Mutating a nanobody against a Pseudomonas viridiflava secretion system protein

The target was a type VI secretion system domain-containing protein from Pseudomonas viridiflava, possibly a single domain of it.

Target sequence: TPFADPATRAWVAASVMPHLQTNSAPRKVEVADTQPAWEVALEAALPILRKDGLKAAVQLLKQGLQKAQGGRARFFWQFALARLCFVAKKYELAKAQLETLDQTLQESGLHAWEPDLALGVLHLLHSCCELLPQNHVVRERKEEIYRRLCHLGLEVVLE

Starting nanobody, numbered sequentially along the chain: QVQLQESGGGLVQAGGSLRLSCAASGNISNILIMGWYRQAPGKEREFVAGILRTGITLYADSVKGRFTISRDNAKNTVYLQMNSLKPEDTAVYYCAVDKRREGRPFSYESYWGQGTQVTVSS

Folding the sequences together gives this model.
């Protein structure tokens, strides 16, 4: 599994996913689906990842990304792809995608409009750096991200 | 619990067509994806096609352009239209459903049908 035990899986879900959950109406099975399409696809991608591998799971999310309209929607789908790569333990791939997302947020003035989204991206990027083979470049990048997380006032970084 | 019933398998000549059906019953709430897998003699089970409740579809490269998956949400039934069949498509086809575990986000359980034989003669 992408994580060794249930507590680790719960931590990833609690630490990463809630910051990116949109405000949705209460979920109603079979009547109205208020769950965002990227979230539905990401949830479905987990069993596909387990049974069919990363290529198949990525293909599912890429189809949704291709249909996404607007920069914000595309951002969420791209972040879902990065999270999938992270769950698959492909930390270099996840990092590459998260670096692109970070650049998009910085170019758009992220802290003024989407601080929770910025926090989610930076937190996962930091986690990638912690899980990659450690060298000077990775440690330096990790410290830079940490300073940016502190700038955004994240209590989770101080724990 | 989810119960899955496949139908539509059989013997067909190469180049022919078959349509498989899979009806889901029981506790069908929170289904994430419904789809088809197949297993040929001496081979591992492999993914064929899947469909989300949003309509997003996924196909294995080996069947892309020949097979079409669709879903009737009112009947909780998924269909696999198989065209231009080849002898290498011969396998037992299994319906599969992945359902989110209650109270556990991003956690799932898998349910499988008993399988239906598809045989493509040359």
């Amino acid at each position: 599994t992408p994580f060794a035990d249930p507590a680790t899986r719960a931590w990833v879900a609690a630490s990463v996913m809630p910051h990116l959950q949109t405000n949705s109406a209460p979920r109603k099975v079979e009547v109205a689906d208020t769950q965002p399409a990227w979230e539905v696809a990401l949830e479905a991608a987990l069993p596909i990842l387990r049974k069919d591998g990363l290529k198949a799971a990525v293909q599912l999310l890429k189809q949704g990304l291709q249909k996404a309209q607007g920069g914000r929607a595309r951002f969420f789908w791209q972040f879902a792809l990065a999270r999938l790569c992270f769950v698959a333990k492909k930390y270099e791939l996840a990092k590459a995608q998260l670096e692109t997302l970070d650049q998009t947020l910085q170019e758009s003035g992220l802290h003024a409009w989407e601080p929770d989204l910025a926090l989610g991206v930076l937190h996962l990027l930091h986690s990638c750096c912690e899980l990659l083979p450690q060298n000077h470049v990775v440690r330096e990048r990790k410290e830079e991200i940490y300073r940016r997380l502190c700038h955004l006032g994240l209590e989770v970084v101080l724990e | 619990q989810v119960q899955l019933q496949e139908s539509g398998g059989g013997l067909v000549q190469a180049g022919g067509s078959l349509r498989l059906s899979c009806a889901a019953s029981g506790n069908i709430s929170n289904i994430l994806i419904m789809g088809w897998y197949r297993q040929a003699p001496g081979k591992e089970r492999e993914f064929v096609a899947g469909i989300l409740r949003t309509g997003i579809t996924l196909y294995a490269d080996s069947v892309k352009g020949r097979f079409t998956i669709s879903r009737d949400n009112a009947k909780n039934t998924v269909y696999l239209q198989m065209n231009s069949l080849k002898p290498e498509d011969t396998a037992v086809y299994y319906c599969a459903v992945d359902k989110r575990r209650e109270g556990r986000p991003f956690s799932y359980e898998s349910y499988w049908g008993q399988g239906t034989q598809v045989t493509v003669s040359s």

All structures and binding changes below were computed from predicted interfaces, and none was measured.

The first trial was R53D. In CDR2 of the binder, R53 hydrogen-bonded to target Q35 and lay against V40. With the mutation applied, predicted binding stayed flat, and the starting design remained the parent. The aspartate only grazed V40, and binder L52 and I56 lost some packing, but binder R100 took up a hydrogen bond to target Q35 and binder Y108 formed one to target R50. These gains may have offset the losses.

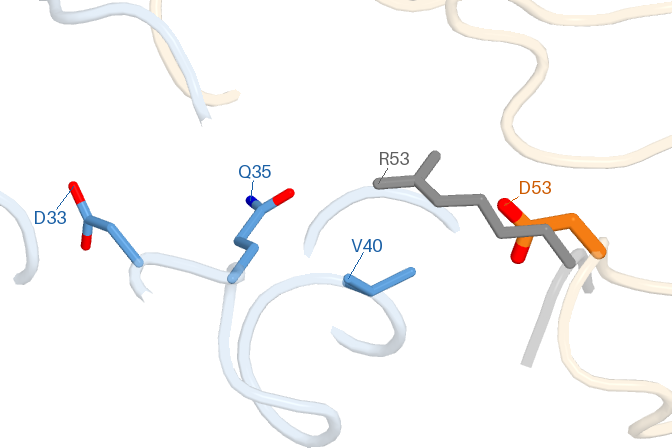
R53D near target D33, Q35 and V40, with the old side chain in gray, the new one in orange and target residues in blue. In every panel, a dashed line is a polar contact in that particular model; the text goes by what most predictions agree on, which may be fewer bonds.

Next came D98G, in CDR3. Binder D98 rested on target P47 and formed a salt bridge with K51. With glycine installed, the nanobody was predicted to be a far inferior binder, and the mutation was dropped. No reliable bound structure emerged. Glycine has no side chain to pack or pair with a lysine, so losing those contacts was the likely cause.

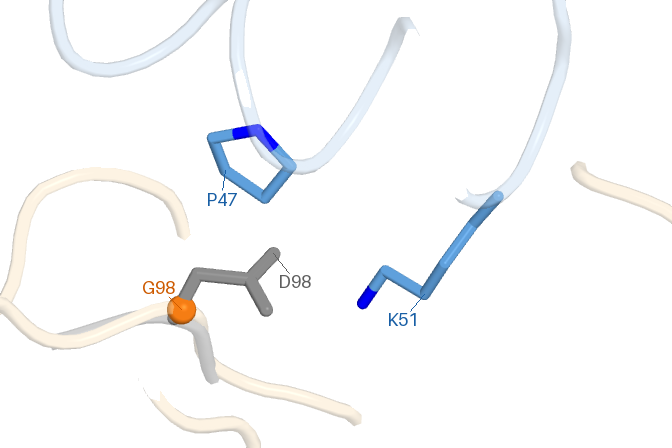
D98G laid onto the parent's pose, beside target P47 and K51.

I33V+L58P changed CDR1 and CDR2 together. Binder I33 touched target I48, and binder L58 packed against target I48, Q59 and L60. The calculations indicated that the pair strongly disfavored complex formation, and it was set aside. The variant could not be placed with confidence. Both mutations trimmed hydrophobic side chains facing I48, and proline can also distort a strand, but their effects could not be separated.

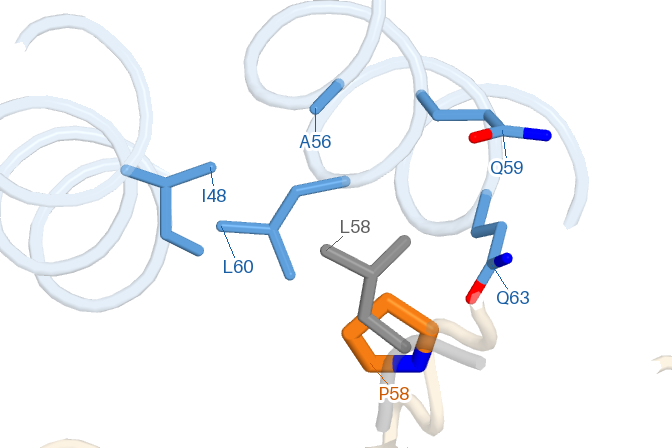
L58P with target I48, A56, Q59, L60 and Q63.

L58Y put an aromatic ring in place of the same leucine, against target I48, Q59 and L60. The variant was predicted to associate about as readily as the parent, which was kept. The tyrosine still packed on I48 and L60, and the backbone of binder Y59 gained a hydrogen bond to target Q59. In CDR3, however, D98 lost target P47, and F106 lost both target L42 and its backbone hydrogen bond to E43. The larger residue seemed to fit at some cost elsewhere.

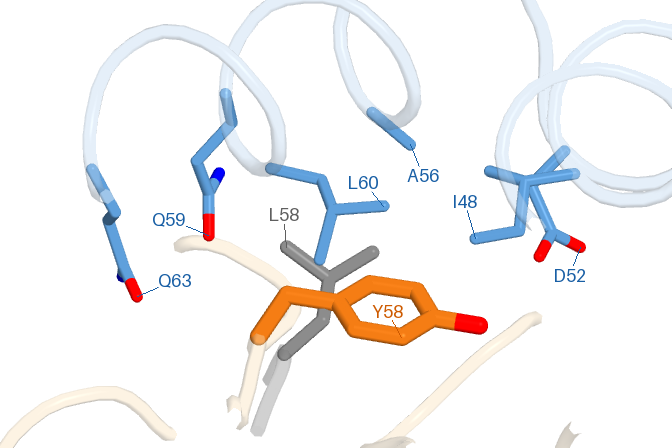
L58Y among target I48, D52, A56, Q59, L60 and Q63.

N30D altered a CDR1 residue that had no persistent contact with the target. The variant's modelled grip was tighter than before, and it became the parent. D30 made no lasting contact either. Binder R100 gained a hydrogen bond to target Q35, while binder W112 came off target K51. These shifts did not clearly explain the improvement, although a longer-range effect of the added negative charge was possible.

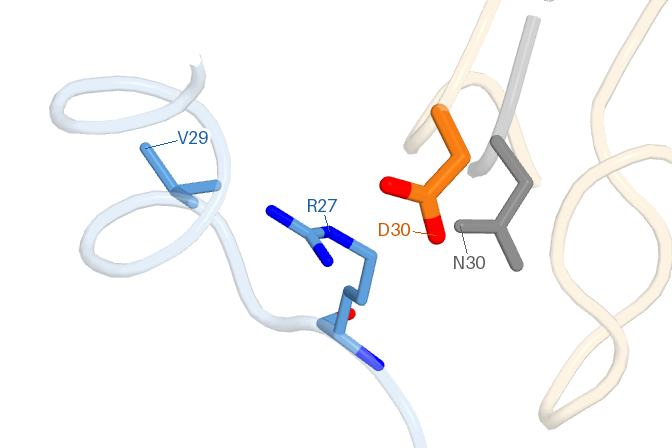
N30D with target R27 and V29.

L58D+Y59D placed two acids in CDR2. Binder L58 lay on target I48, Q59 and L60, whereas binder Y59 had no regular partner on the target. Against the parent, the prediction came out far worse, and the pair was discarded. There was no dependable pose to inspect. A carboxylate is costly to bury against isoleucine and leucine, which made L58D a plausible cause, but Y59D could also have contributed.

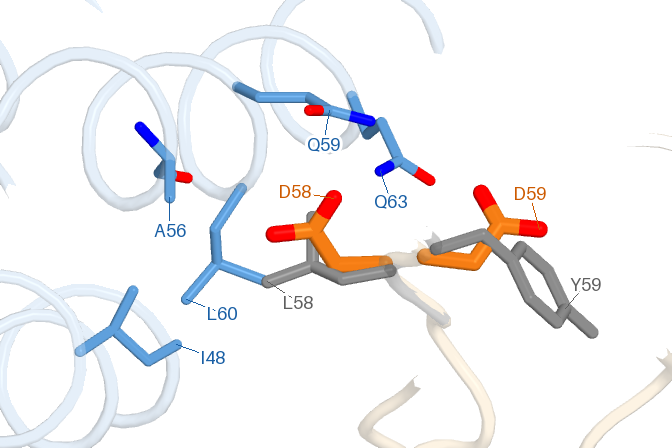
L58D+Y59D laid onto the parent's pose, near target I48, A56, Q59, L60 and Q63.

P105H+Y108L changed two CDR3 residues. Binder P105 just brushed target E43, and binder Y108 packed on target L46, P47 and R50. With both applied, predicted binding fell sharply, so the parent stood. The model settled on no convincing complex. Leucine may have failed to cover the surface that the flat ring had covered, though the histidine's share of the loss was unknown.

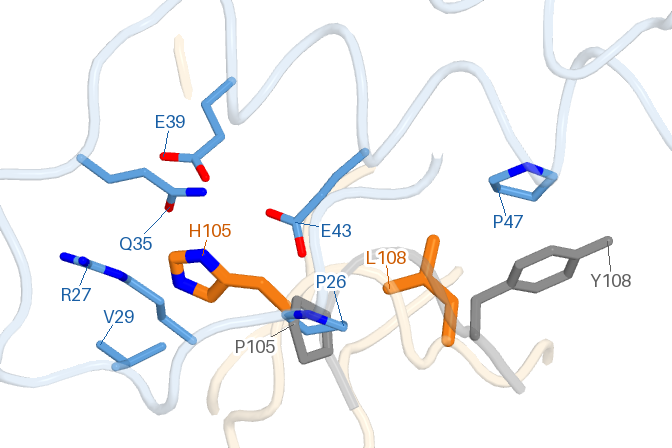
P105H+Y108L with target residues including Q35, E39, E43 and P47.

L58F returned to the binder leucine facing target I48, Q59 and L60. With phenylalanine there, the nanobody was expected to be a much poorer binder, and the mutation was not kept. No trustworthy pose was found. Bulk alone was an unsatisfying explanation, since tyrosine had been tolerated. The missing hydroxyl or the different parent, now carrying N30D, might have mattered, but the contacts did not resolve this.

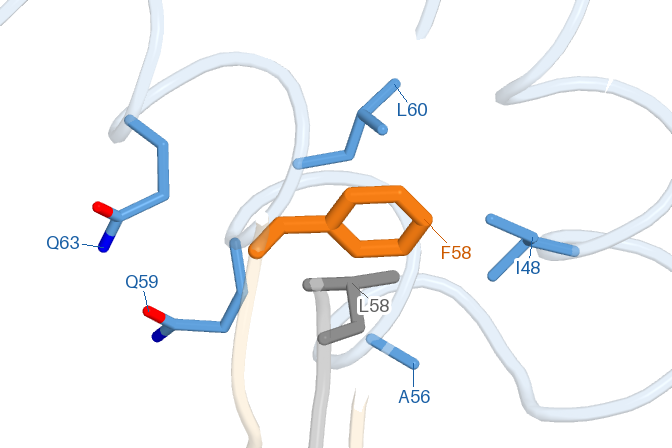
L58F facing target I48, A56, Q59, L60 and Q63.

L52M+F106Q involved two hydrophobic binder residues. L52 in CDR2 sat on target V40, A41, A44 and L60. F106 in CDR3 packed on target L42, E43 and L46, with a backbone hydrogen bond to E43. By calculation, the pair weighed heavily against complex formation, and it was dropped. The binding mode was left uncertain. Methionine is more flexible than leucine, and glutamine is a polar substitute for a phenyl ring, so either could have weakened a nonpolar patch.

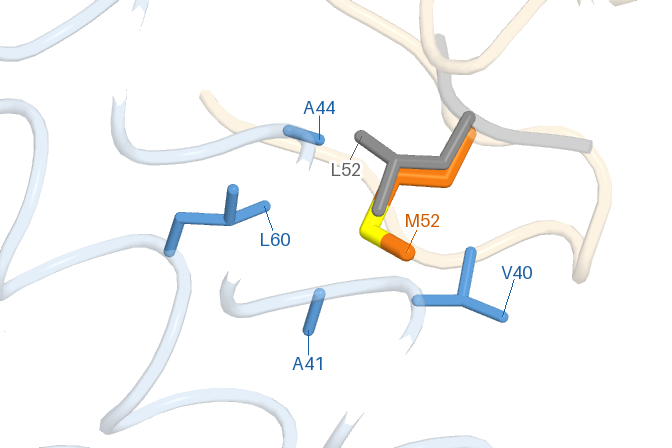
L52M against target V40, A41, A44 and L60.

R53K kept the positive charge on the binder residue that hydrogen-bonded to target Q35 and touched V40. The variant was computed to associate as readily as the parent and was not adopted. The lysine retained the packing on V40 but lost the hydrogen bond. Together with R53D, this suggested that neither that bond nor the charge at position 53 mattered much.

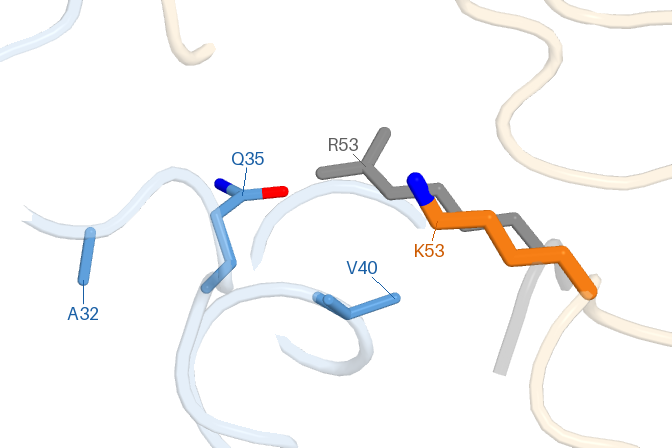
R53K near target A32, Q35 and V40.

Y108I replaced only the binder ring lying on target L46, P47 and R50. The predicted grip was far looser than before, and the parent was retained. No well-defined complex was obtained. As with the earlier pair containing Y108L, a branched aliphatic residue had replaced an aromatic one. Hydrophobicity alone therefore seemed insufficient, perhaps because a broad, flat face was needed against the proline and its neighbors.

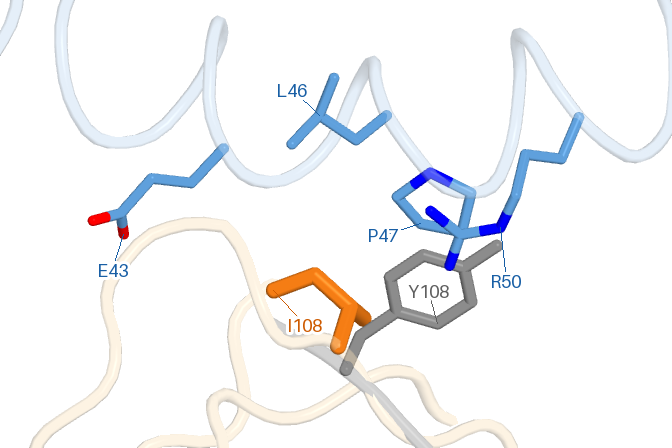
Y108I with target E43, L46, P47 and R50.

G103I added a side chain at a CDR3 position that made no consistent target contact. Its predicted binding was worse than the parent's, and it was left behind. The variant had no reliable pose, and there was no direct contact whose loss could explain the result. Glycine permits backbone angles that isoleucine resists, so the mutation may have disturbed the loop that presented R100, F106 and Y108 to the target.

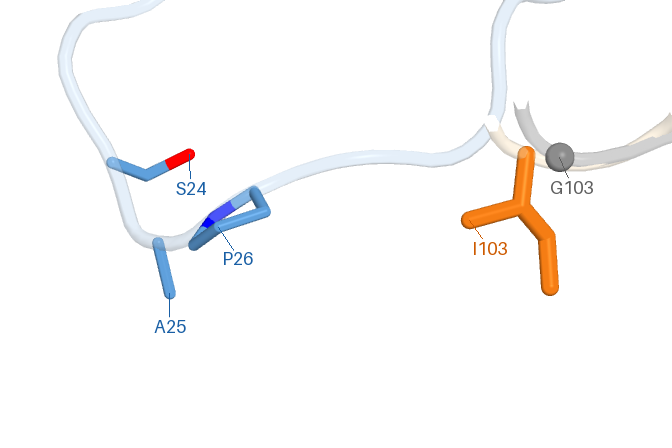
G103I with target S24, A25 and P26.

L52F enlarged the binder leucine seated on target V40, A41, A44 and L60. Once it was applied, computed binding dropped steeply, and the mutation was rejected. The model could not position the variant with any certainty. The small alanines probably let the target helix approach closely, leaving a space that suited leucine but could not take a rigid ring.

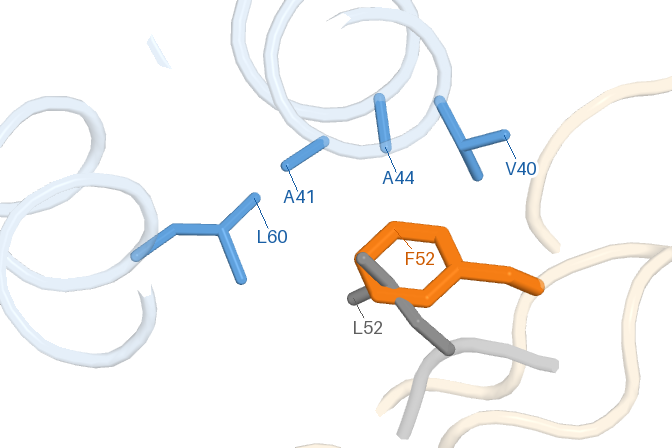
L52F against target V40, A41, A44 and L60.

P105K+Y108F revisited the binder proline that skimmed target E43 and the binder tyrosine on target L46, P47 and R50. With both installed, the nanobody was predicted to be a superior binder, and it became the parent. K105 packed along target E39 and E43 and formed a salt bridge with E39. F108 kept the tyrosine's packing, and binder W112 returned to target K51. A lysine suited this acidic stretch of helix, and the ring at 108 appeared not to need its hydroxyl, but this trial alone could not divide the credit.

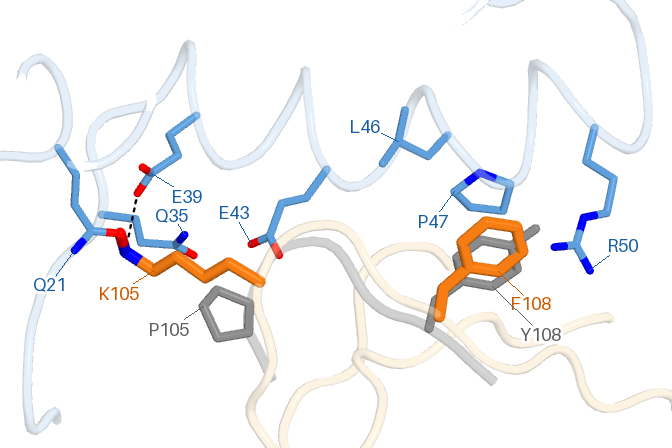
P105K+Y108F with target residues including E39, E43, L46, P47 and R50.

K105V then replaced the new binder lysine, which lay along target E39 and E43 and paired with E39. The calculations indicated that valine disfavored complex formation, so K105 stayed. V105 still touched E43 but lost both the packing and the salt bridge with E39. Because F108 was unchanged, this supported a contribution from the lysine itself, probably through its reach and positive charge.

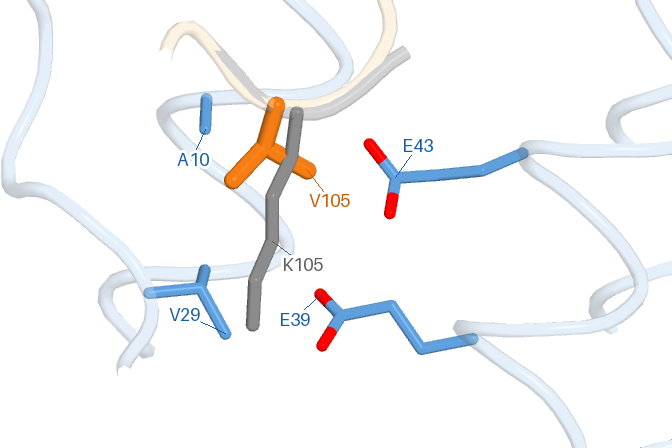
K105V near target E39 and E43, with the parent laid onto the variant's pose.

T54S removed a methyl group from a CDR2 residue that packed on target V40. The variant was predicted to associate more readily than the parent and took its place. S54 had no stable target contact, and binder R53 lost its hydrogen bond to target Q35, while binder L58 gained packing on target A56 and Q59. The smaller residue may have let CDR2 settle differently, although the contacts gave no clear account of the gain.

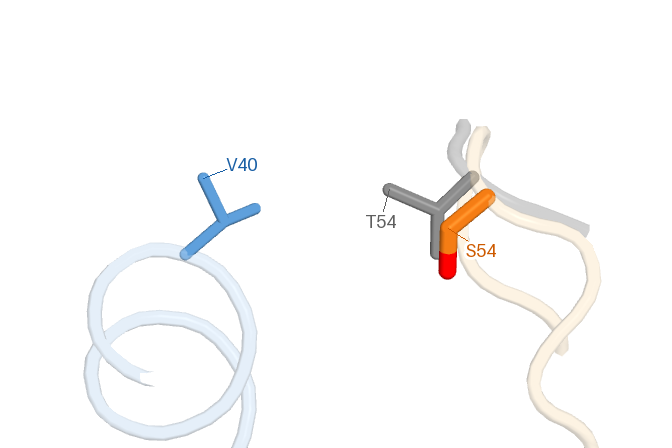
T54S beside target V40.

D98E lengthened the binder acid that rested on target P47 and paired with K51. The modelled grip was looser than before, and the aspartate was kept. E98 preserved both interactions, and binder D61 gained a salt bridge with target K55, but binder W112 lost its packing on target K51. The extra methylene may have shifted the lysine or the loop, suggesting that length mattered as well as charge.

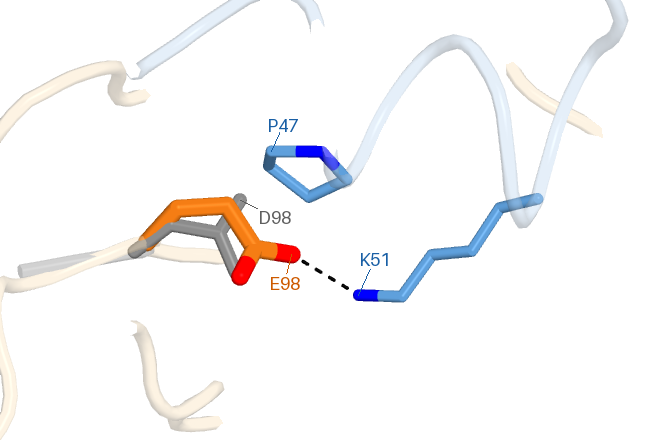
D98E at target P47 and K51, with the parent laid onto the variant's pose.

D98K reversed the charge of the same binder residue, the partner of target P47 and K51. Relative to the parent, the prediction was far worse, and the mutation was discarded. No credible pose remained. A lysine here would have lost the salt bridge and faced the positive charges of target K51 and nearby R50. Along with the glycine and glutamate results, this pointed to a need for a short acid.

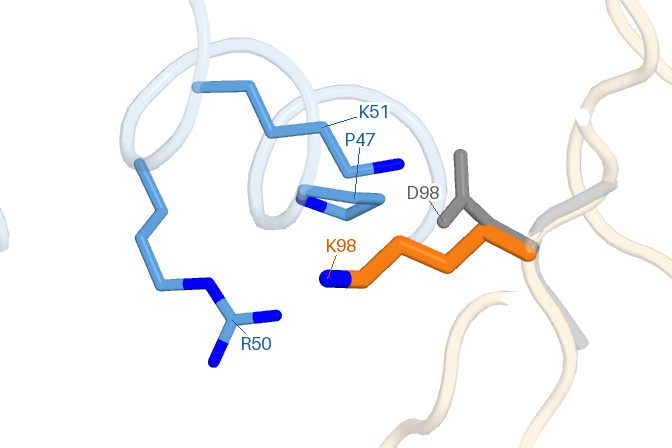
D98K laid onto the parent's pose, near target P47, R50 and K51.

The best design overall carried N30D+T54S+P105K+Y108F. It was predicted to bind far better than the starting nanobody, with moderate confidence in the modelled interface.

Final sequence: QVQLQESGGGLVQAGGSLRLSCAASGNISDILIMGWYRQAPGKEREFVAGILRSGITLYADSVKGRFTISRDNAKNTVYLQMNSLKPEDTAVYYCAVDKRREGRKFSFESYWGQGTQVTVSS

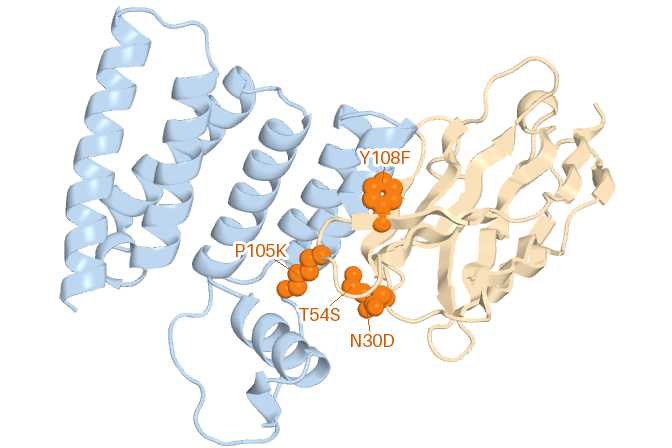
The final complex, with the target in pale blue, the binder in pale orange and the side chains of N30D, T54S, P105K and Y108F as orange spheres.

Taken together, the predictions favored a binder that covered the nonpolar face of the target's helices and matched the charges around it. At binder position 98 they favored aspartate opposite target K51, and at 105 a lysine reaching target E39. They favored an aromatic ring at 108, over target L46, P47 and R50, and leucine at 52, against target A41, A44 and L60. Leucine was also the safest choice at 58, near target A56 and Q59, although tyrosine was tolerated. Binder F106 lay across target E39, L42, E43 and L46, and binder I33 touched target I48, but both were changed only in pairs, so their individual importance remained uncertain. Binder R100 paired with target E43, L32 packed on target E43 and A44, and framework Y37, F47 and W112 met target K51 or D52, but none of these was varied.

At the binder's edges, the predictions favored aspartate at 30 and serine at 54 for reasons that stayed unclear, and position 53 accepted either charge. They argued against removing, lengthening or reversing the acid at 98, branched aliphatic residues at 108, valine at 105, phenylalanine at 52 or 58, and isoleucine in place of G103. Proline or aspartate at 58 and glutamine at 106 also looked best avoided, on the weaker evidence of paired mutations.